User: Here is the target, the cyanobacterial circadian clock protein KaiA: MDYEHPLTQKLKERLGYLGVYYKRNSQLFFRNLSDTEKQKLLEILKFKYREILLNYFANKHYLNQKIDEFTDTLFFTDIAISQVVEIHMELMDEFAKQLKIEGRNDEILLDYRLTLIDVMAHLCEMYRRSIPNESDIL

And here is the starting design, a 67-residue minibinder: SSEEFDKYVKLGRKLLKYFGIDPYSEEVEKAFEIAEEEYEKIEDEDVKDNLGLLIIFKQLLKIILKN

This is the structural model for those sequences.
């Protein structure tokens, strides 16, 4: 019986079906970009991550697509994960300042810790599947 | 190098504090030891430098998700 269970097909699609090593173009790596392009990429990443944060608890369906696009950008530019943590903390600081101006408690920002976990977990999975000699380490 | 890995440990402790978890518990220290062993197994130096925090985060995620 060649019937394939619908869950199996969803798992293949979600897991990148092939276990295929993702080839990356090192010319696009963050460390190989000019200073101008590095700054532009960091601004793009901050914008994308801000959009993820603002939508994290509102529309989960489109949120997964935004997270996938963000993590794709991180992976294919090989940017250091410490940069992602720095972007997150920067935005939390900006949001906290805005809440203070509005006279609001900033404890709501603790929920955004889930966003950071989600992004970092997605990125870890991309590296695990994409670097054939090192996949078992991740 | 152990000096480079110490930088990743420092960031890992910052993340633990951010998540409200004791950054110096016995469980955390064990997690860093495991992460360091995995980090030193990486033979490709280009990947090694970029994977340090991810290796630590993988180990710490087990602790974070228990809480």
């Amino acid at each position: 019986m060649d019937y394939e269970h619908p869950l199996t097909q969803k798992l293949k699609e979600r897991l990148g079906y092939l276990g295929v090593y993702y080839k990356r173009n090192s010319q696009l790596f963050f460390r190989n970009l000019s200073d101008t392009e590095k700054q532009k990429l960091l601004e793009i990443l901050k914008f994308k991550y801000r959009e993820i944060l603002l939508n994290y608890f509102a529309n989960k369906h489109y949120l997964n697509q935004k997270i996938d696009e963000f993590t794709d950008t991180l992976f294919f530019t090989d940017i250091a994960i410490s940069q992602v943590v720095e972007i997150h903390m920067e935005l939390m600081d900006e949001f906290a300042k805005q809440l203070k101006i509005e006279g609001r408690n900033d404890e709501i920002l603790l929920d955004y810790r889930l966003t950071l976990i989600d992004v970092m977990a997605h990125l870890c999975e991309m590296y695990r599947r994409s670097i054939p000699n090192e996949s078992d380490i991740l | 190098s152990s000096e480079e890995f110490d930088k990743y440990v420092k960031l890992g402790r910052k993340l633990l504090k951010y998540f409200g978890i004791d950054p110096y518990s016995e469980e955390v220290e064990k997690a860093f030891e495991i992460a360091e062993e995995e980090y030193e197994k990486i033979e490709d130096e280009d990947v090694k430098d970029n994977l340090g925090l991810l290796i630590i985060f993988k180990q710490l995620l087990k602790i974070i998700l228990k809480n």

Where do they meet?

Model: On a largely helical, hydrophobic face of KaiA. The binder's first helix lays L11, L15, Y18 and F19 against target S82, V85, H88, M89, R113 and I117. Its third helix covers target I81, M120, C124, Y127 and I131, and the loop before it meets target E134 and I137. All structures and binding effects here are computed predictions, not laboratory measurements.

User: Binder E4, in the first helix, has no steady target contact. How would you describe the impact of E4I on binding?

Model: Negative, most likely. The mutant has no reliable predicted pose, and the contacts don't explain why. The starting design remains the parent, the best so far, on which each mutant is built.

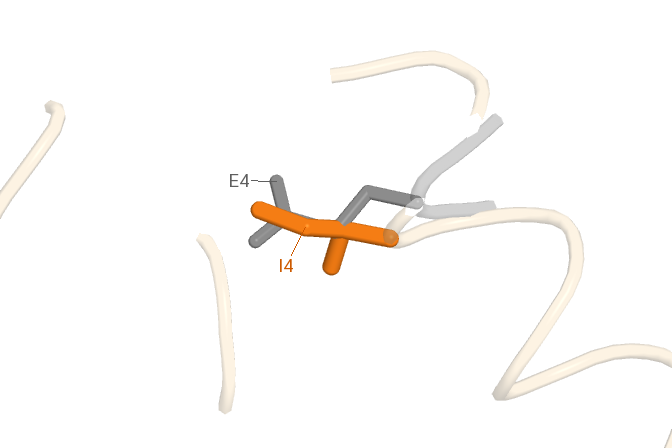
E4I, with no target residue near enough to draw; close-ups show the old side chain in gray, the new in orange and target residues in blue. Only one of the repeated predictions is pictured each time, with dashes for its possible hydrogen bonds; only those that persist from model to model count as bonds in the text.

User: Binder L15 packs on target V85, loop residue I42 rests on target E134 and I137, and its neighbor D44 grazes E134. How would L15W+I42H+D44Y change the interaction?

Model: It is predicted to weaken it greatly, leaving no dependable pose. Tryptophan may crowd the space beside V85, and histidine may be too polar at 42, but the three effects can't be separated.

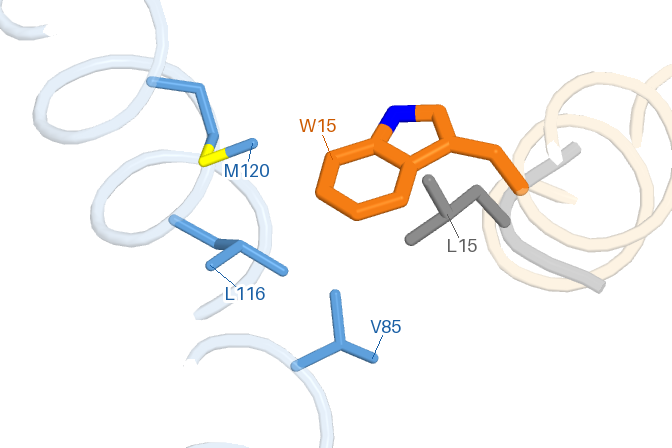
L15W with target V85, L116 and M120.

User: Loop residue E43 brushes target E134, and F57 in the third helix sits on target M120. Is E43Q+F57N a help, a hindrance, or neither?

Model: A predicted hindrance, again without a settled pose. A small polar amide seems a poor replacement for a ring lying on methionine, though E43Q may contribute.

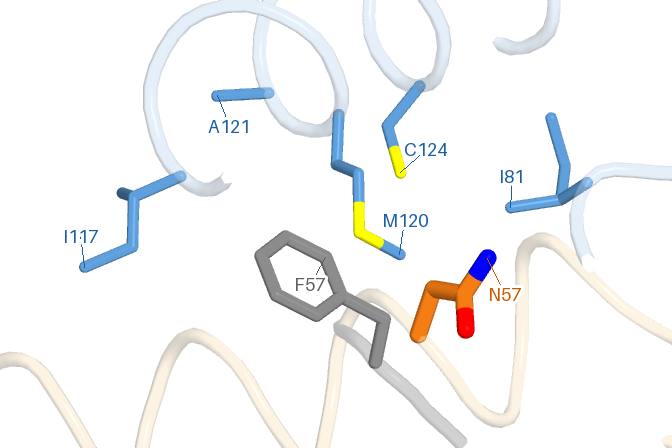
F57N, overlaid on the parent's pose, with target I81, I117, M120, A121 and C124.

User: I56, in the third helix, makes no lasting contact with KaiA. Could I56L cost the binder some grip?

Model: No, the modelled grip tightens, and this becomes the parent. L56 makes no steady contact either, but the backbone of binder E43 gains a hydrogen bond to target E134, while binder K58 loses its bond to the backbone of target I137. Leucine favors helices more than isoleucine does, so the benefit may be indirect.

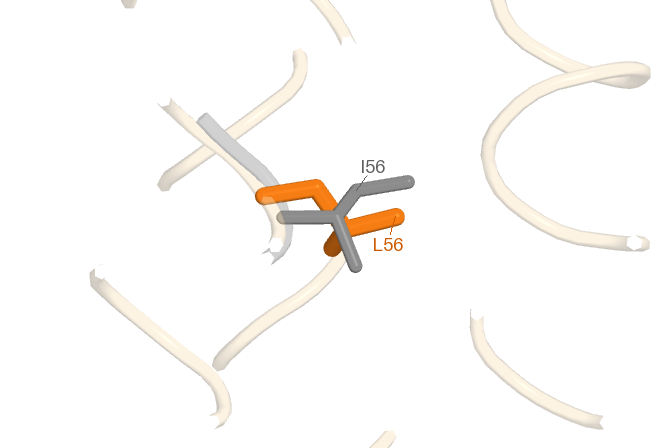
I56L, with no target residue close enough to show.

User: E38, in the second helix, only skims target I137. Following E38Q, how does the binder compare with the parent?

Model: It is expected to bind comparably, so the parent stays. Glutamine skims I137 too, suggesting that the charge matters little at this edge.

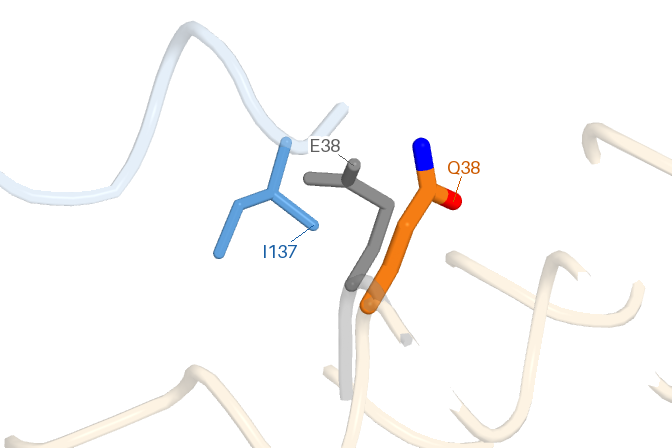
E38Q beside target I137.

User: E36, on the same helix, has no steady target contact. Would E36R be worth keeping?

Model: No, predicted binding declines. Arginine finds no partner on KaiA, and the bond from binder E43 to target E134 disappears. The charge reversal might disturb the nearby loop, but no direct contact accounts for it.

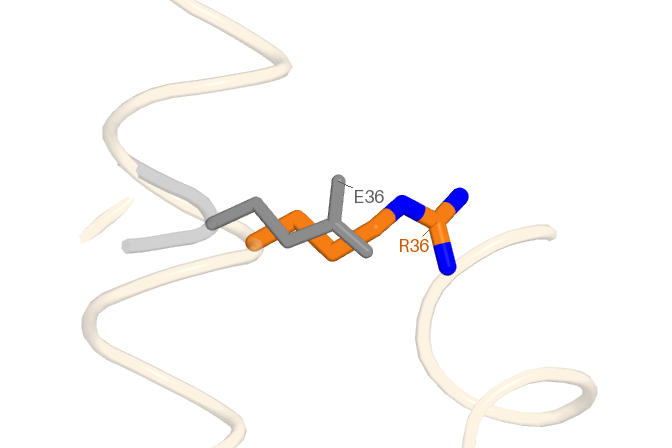
E36R, with no target residue within drawing range.

User: Y8 in the first helix and D49 in the third lack steady target contacts, while E38 grazes target I137. What is the impact of Y8L+E38Q+D49E?

Model: Strongly positive, by prediction, and all three pass into the new parent. L8 makes no steady contact, Q38 still grazes I137, E49 just reaches target A80, and binder F57 adds packing on target I117. E38Q alone was neutral, so the gain probably involves one or both of the others, perhaps through better seating of the helices.

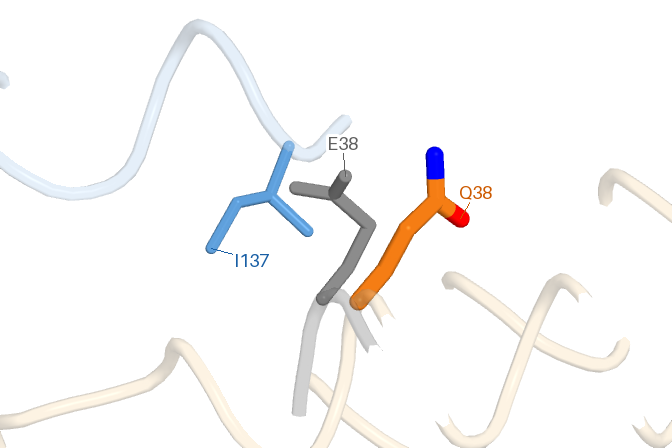
E38Q, one of the three substitutions, beside target I137.

User: L51, in the third helix, packs on target Y127, E134 and L138. How would L51D change the interaction?

Model: It would weaken it sharply in the model, with no trustworthy pose left. Aspartate probably fails twice over, removing hydrophobic surface and putting a negative charge near E134.

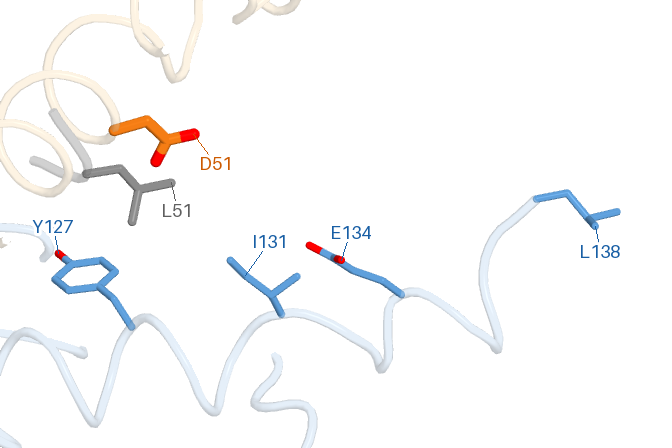
L51D among target Y127, I131, E134 and L138.

User: And your verdict on L51E, replacing that same leucine with a longer acid?

Model: A major predicted hindrance, also with no reliable pose. The extra length rescues nothing, which suggests that this spot cannot tolerate a carboxylate.

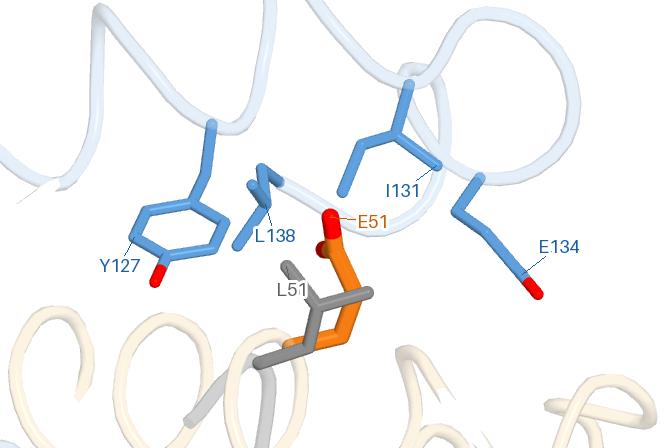
L51E, overlaid on the parent's pose, with target Y127, I131, E134 and L138.

User: Early in the third helix, V47 packs on target I131 and E49 brushes target A80. Could V47P+E49R cost some grip?

Model: Yes, the computed grip loosens. P47 still meets I131, and binder D46 gains a salt bridge to target R31, but R49 now lies near that same arginine. Repulsion is a plausible cause, although proline could also alter the start of the helix.

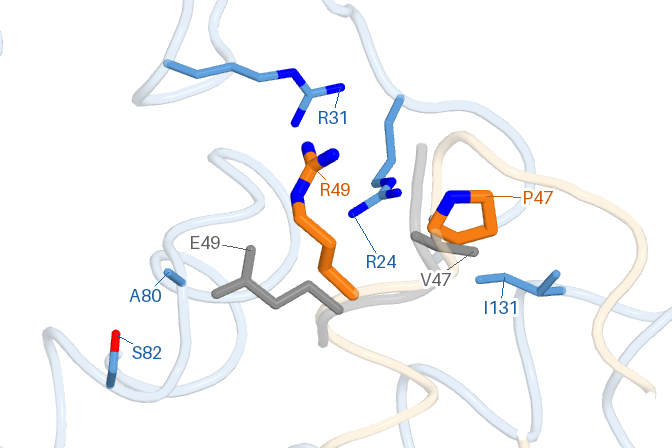
V47P+E49R with target R24, R31, A80, S82 and I131.

User: Loop residue I42 rests on target E134. Following I42T, how does the binder compare with the parent?

Model: It is predicted to bind far worse, with no convincing pose. Threonine keeps the branching but is smaller and more polar, so hydrophobic bulk may be what holds this loop against KaiA.

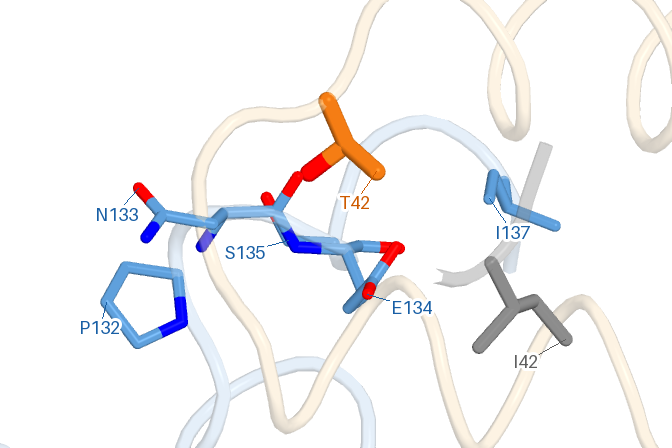
I42T, overlaid on the parent's pose, with target P132, N133, E134, S135 and I137.

User: F57 now packs on target I117 and M120. Would F57I be worth keeping?

Model: No, predicted binding falls steeply. I57 keeps M120 but trades I117 for target I81. Binder Q38 gains packing on target I137, yet binder E43 and D44 lose their backbone bonds to target E134, and binder V47 loses target I131. Hydrophobicity alone seems insufficient; the ring's reach may set how the whole helix lies.

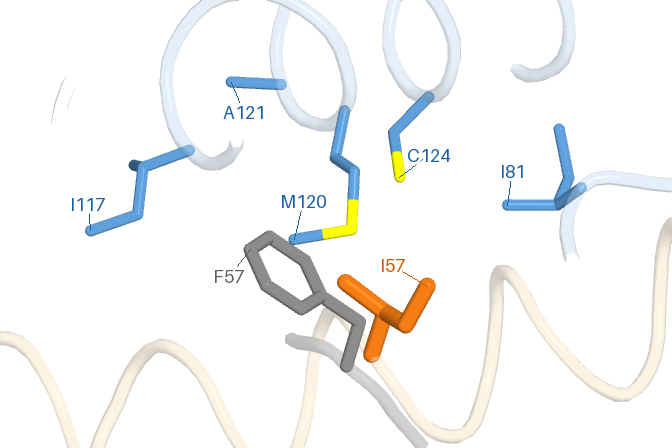
F57I with target I81, I117, M120, A121 and C124.

User: Y18 hydrogen-bonds to target H88 and packs on H88, M89 and R113. F19 packs on target R113 and I117, with a backbone bond to R113. K58 packs on target L138 and bonds to its backbone. What is the impact of Y18F+F19Q+K58L?

Model: Strongly negative, most likely, and the modelled pose shifts. F18 moves to target L109, Q19 bonds to and packs on R113 but leaves I117, and L58 lands on target A121 and C124. New contacts form elsewhere, but binder L15 leaves target V85 and the loop's bonds to target E134 go. Losing a hydroxyl, a ring and an amine together probably unseats the binder, though no single substitution can be blamed.

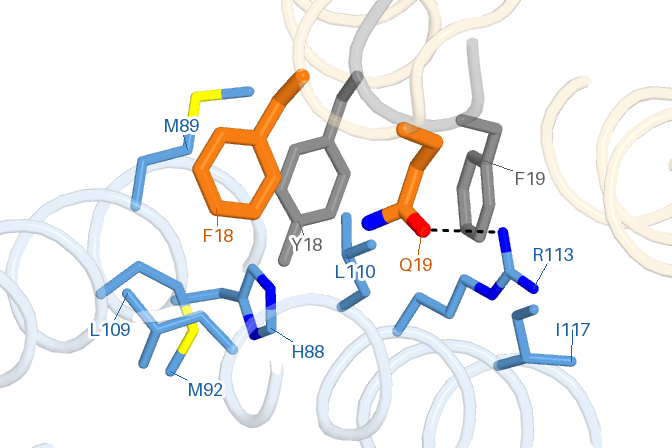
Y18F+F19Q with target H88, M89, M92, L109, L110, R113 and I117.

User: L15 packs on target V85. How would L15I change the interaction?

Model: It likely wouldn't change it, so leucine stays. I15 keeps V85, binder L11 also reaches it, and binder Y18 adds target L116, without a predicted net gain. Either medium-sized aliphatic residue appears to fit.

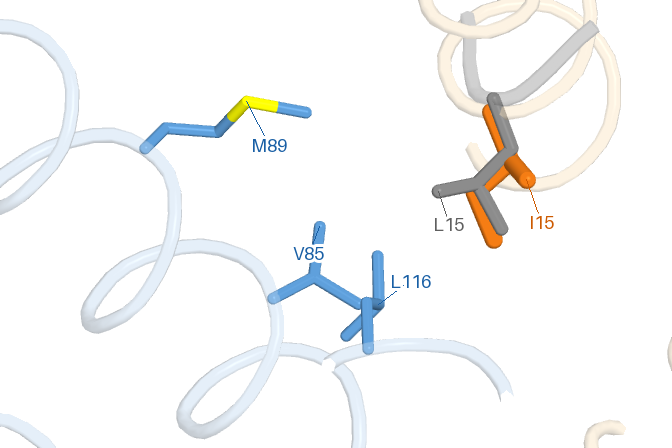
L15I with target V85, M89 and L116.

User: V47 sits on target I131. Is V47L a help, a hindrance, or neither?

Model: A predicted help, and it joins the parent. L47 keeps I131, and binder D46 forms a salt bridge with target R31. Leucine's longer reach and helical preference may seat this end of the helix better. The bridge alone guarantees little, since V47P+E49R had it too.

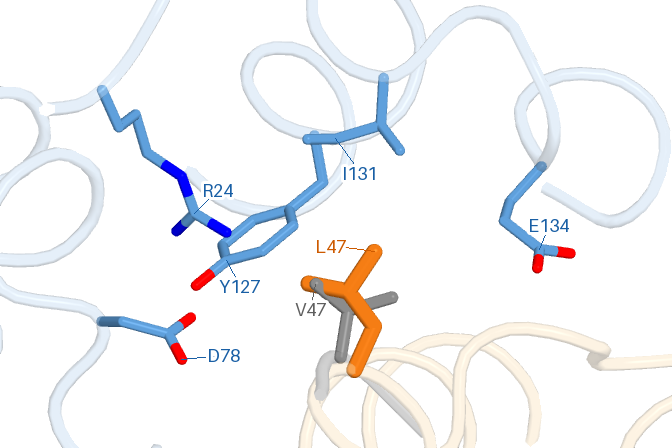
V47L with target R24, D78, Y127, I131 and E134.

User: D6 and L16, both in the first helix, have no steady contact with KaiA. Could D6E+L16A cost some grip?

Model: No, the predicted grip tightens, and both carry forward. Neither new residue makes steady contact, but binder F19 gains target L116 and binder L54 gains target L123, while binder N50 stops packing on target Y127. A small adjustment within the binder could explain this, with neither substitution singled out.

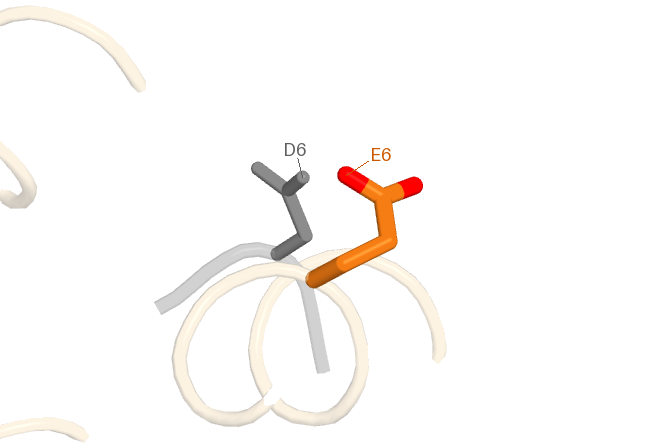
D6E, with no target residue near enough to appear.

User: L47 now packs on target Y127 and I131. Following L47A, how does the binder compare with the parent?

Model: It is expected to bind worse. Alanine only grazes I131. Binder N50 regains its packing on Y127, but the new contacts of F19 and L54 vanish. Since alanine also favors helices, leucine's advantage probably comes from its size.

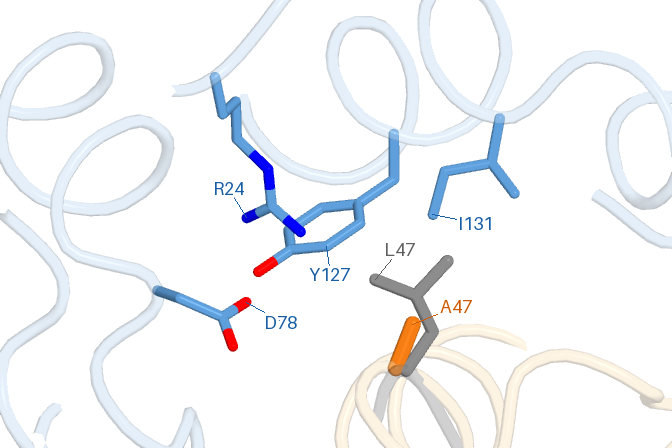
L47A with target R24, D78, Y127 and I131.

User: L15 still packs on target V85. Would L15I be worth keeping in this parent?

Model: Not especially; computed binding barely changes, and the parent stands. Isoleucine again takes over the V85 contact, apparently as an even exchange.

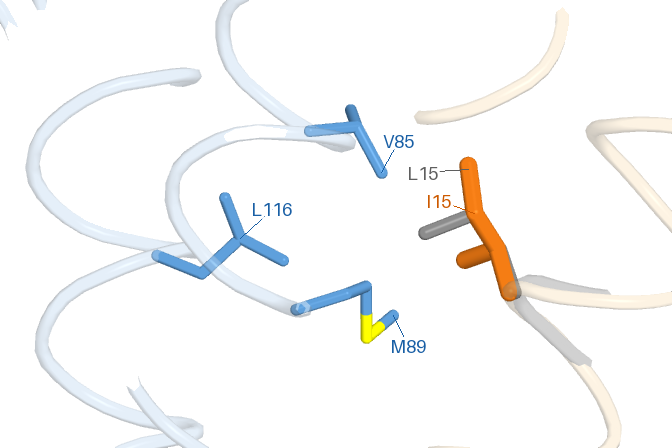
L15I in the current parent, with target V85, M89 and L116.

User: L54, in the third helix, packs on target I81, L123, C124 and Y127. How would you describe the impact of L54M?

Model: Negative, most likely. Methionine keeps all four contacts and adds target L138, so lost contacts don't explain it. Its flexible chain may fill the pocket less snugly than branched leucine.

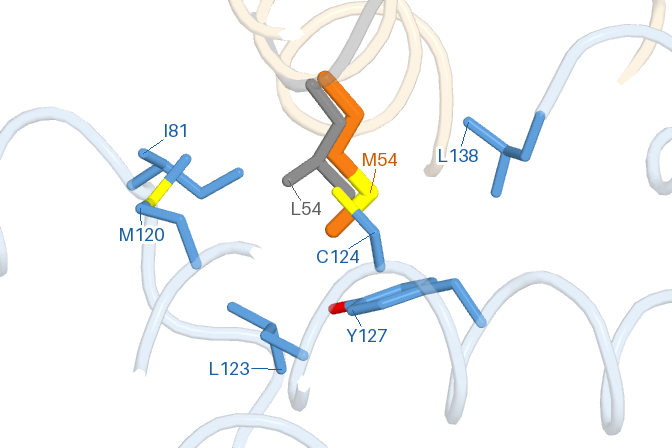
L54M with target I81, M120, L123, C124, Y127 and L138.

User: Which design comes out best overall?

Model: The one carrying D6E+Y8L+L16A+E38Q+V47L+D49E+I56L. It has a confidently modelled interface and is predicted to bind far better than the start.

Its sequence is: SSEEFEKLVKLGRKLAKYFGIDPYSEEVEKAFEIAEEQYEKIEDEDLKENLGLLILFKQLLKIILKN

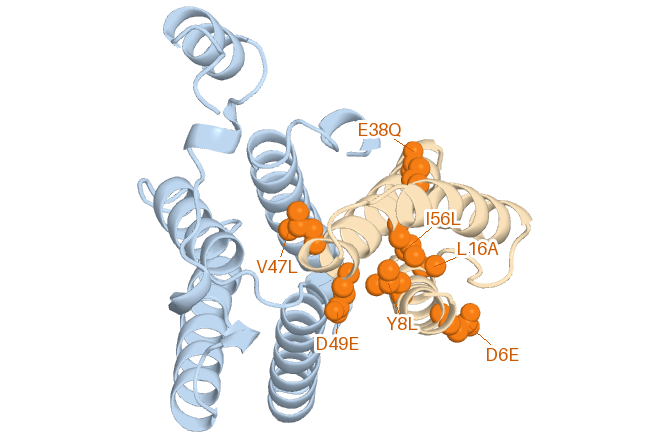
The whole final complex, with the target pale blue, the binder pale orange and side chains that differ from the start as orange spheres.

User: So what does KaiA want from a binder?

Model: The predictions favor a hydrophobic third helix, with leucine at 47 against target Y127 and I131, at 51 against target Y127, I131 and L138, and at 54 against target I81, L123, C124 and Y127. They favor phenylalanine at 57, spanning target I117 and M120, and isoleucine at 42, in the loop that meets target E134. In the first helix, leucine or isoleucine suits 15, over target V85.

The best model also keeps binder Y18 bonded to target H88, F19 on target R113, L116 and I117, and K58 bonded to the backbone of target L138, though these were only changed together. Binder D46 pairs with target R31, and N50 bonds to target Y127 and the backbone of I79 and I81. Several gains come with substitutions that make little or no target contact, so the residues supporting the interface appear to matter too.

The predictions argue against acids at 51, threonine at 42, giving up the ring at 57, alanine at 47 and methionine at 54, as well as isoleucine at 4 and arginine at 36. More tentatively, they disfavor a bulky ring at 15 and a positive charge at 49, next to target R31.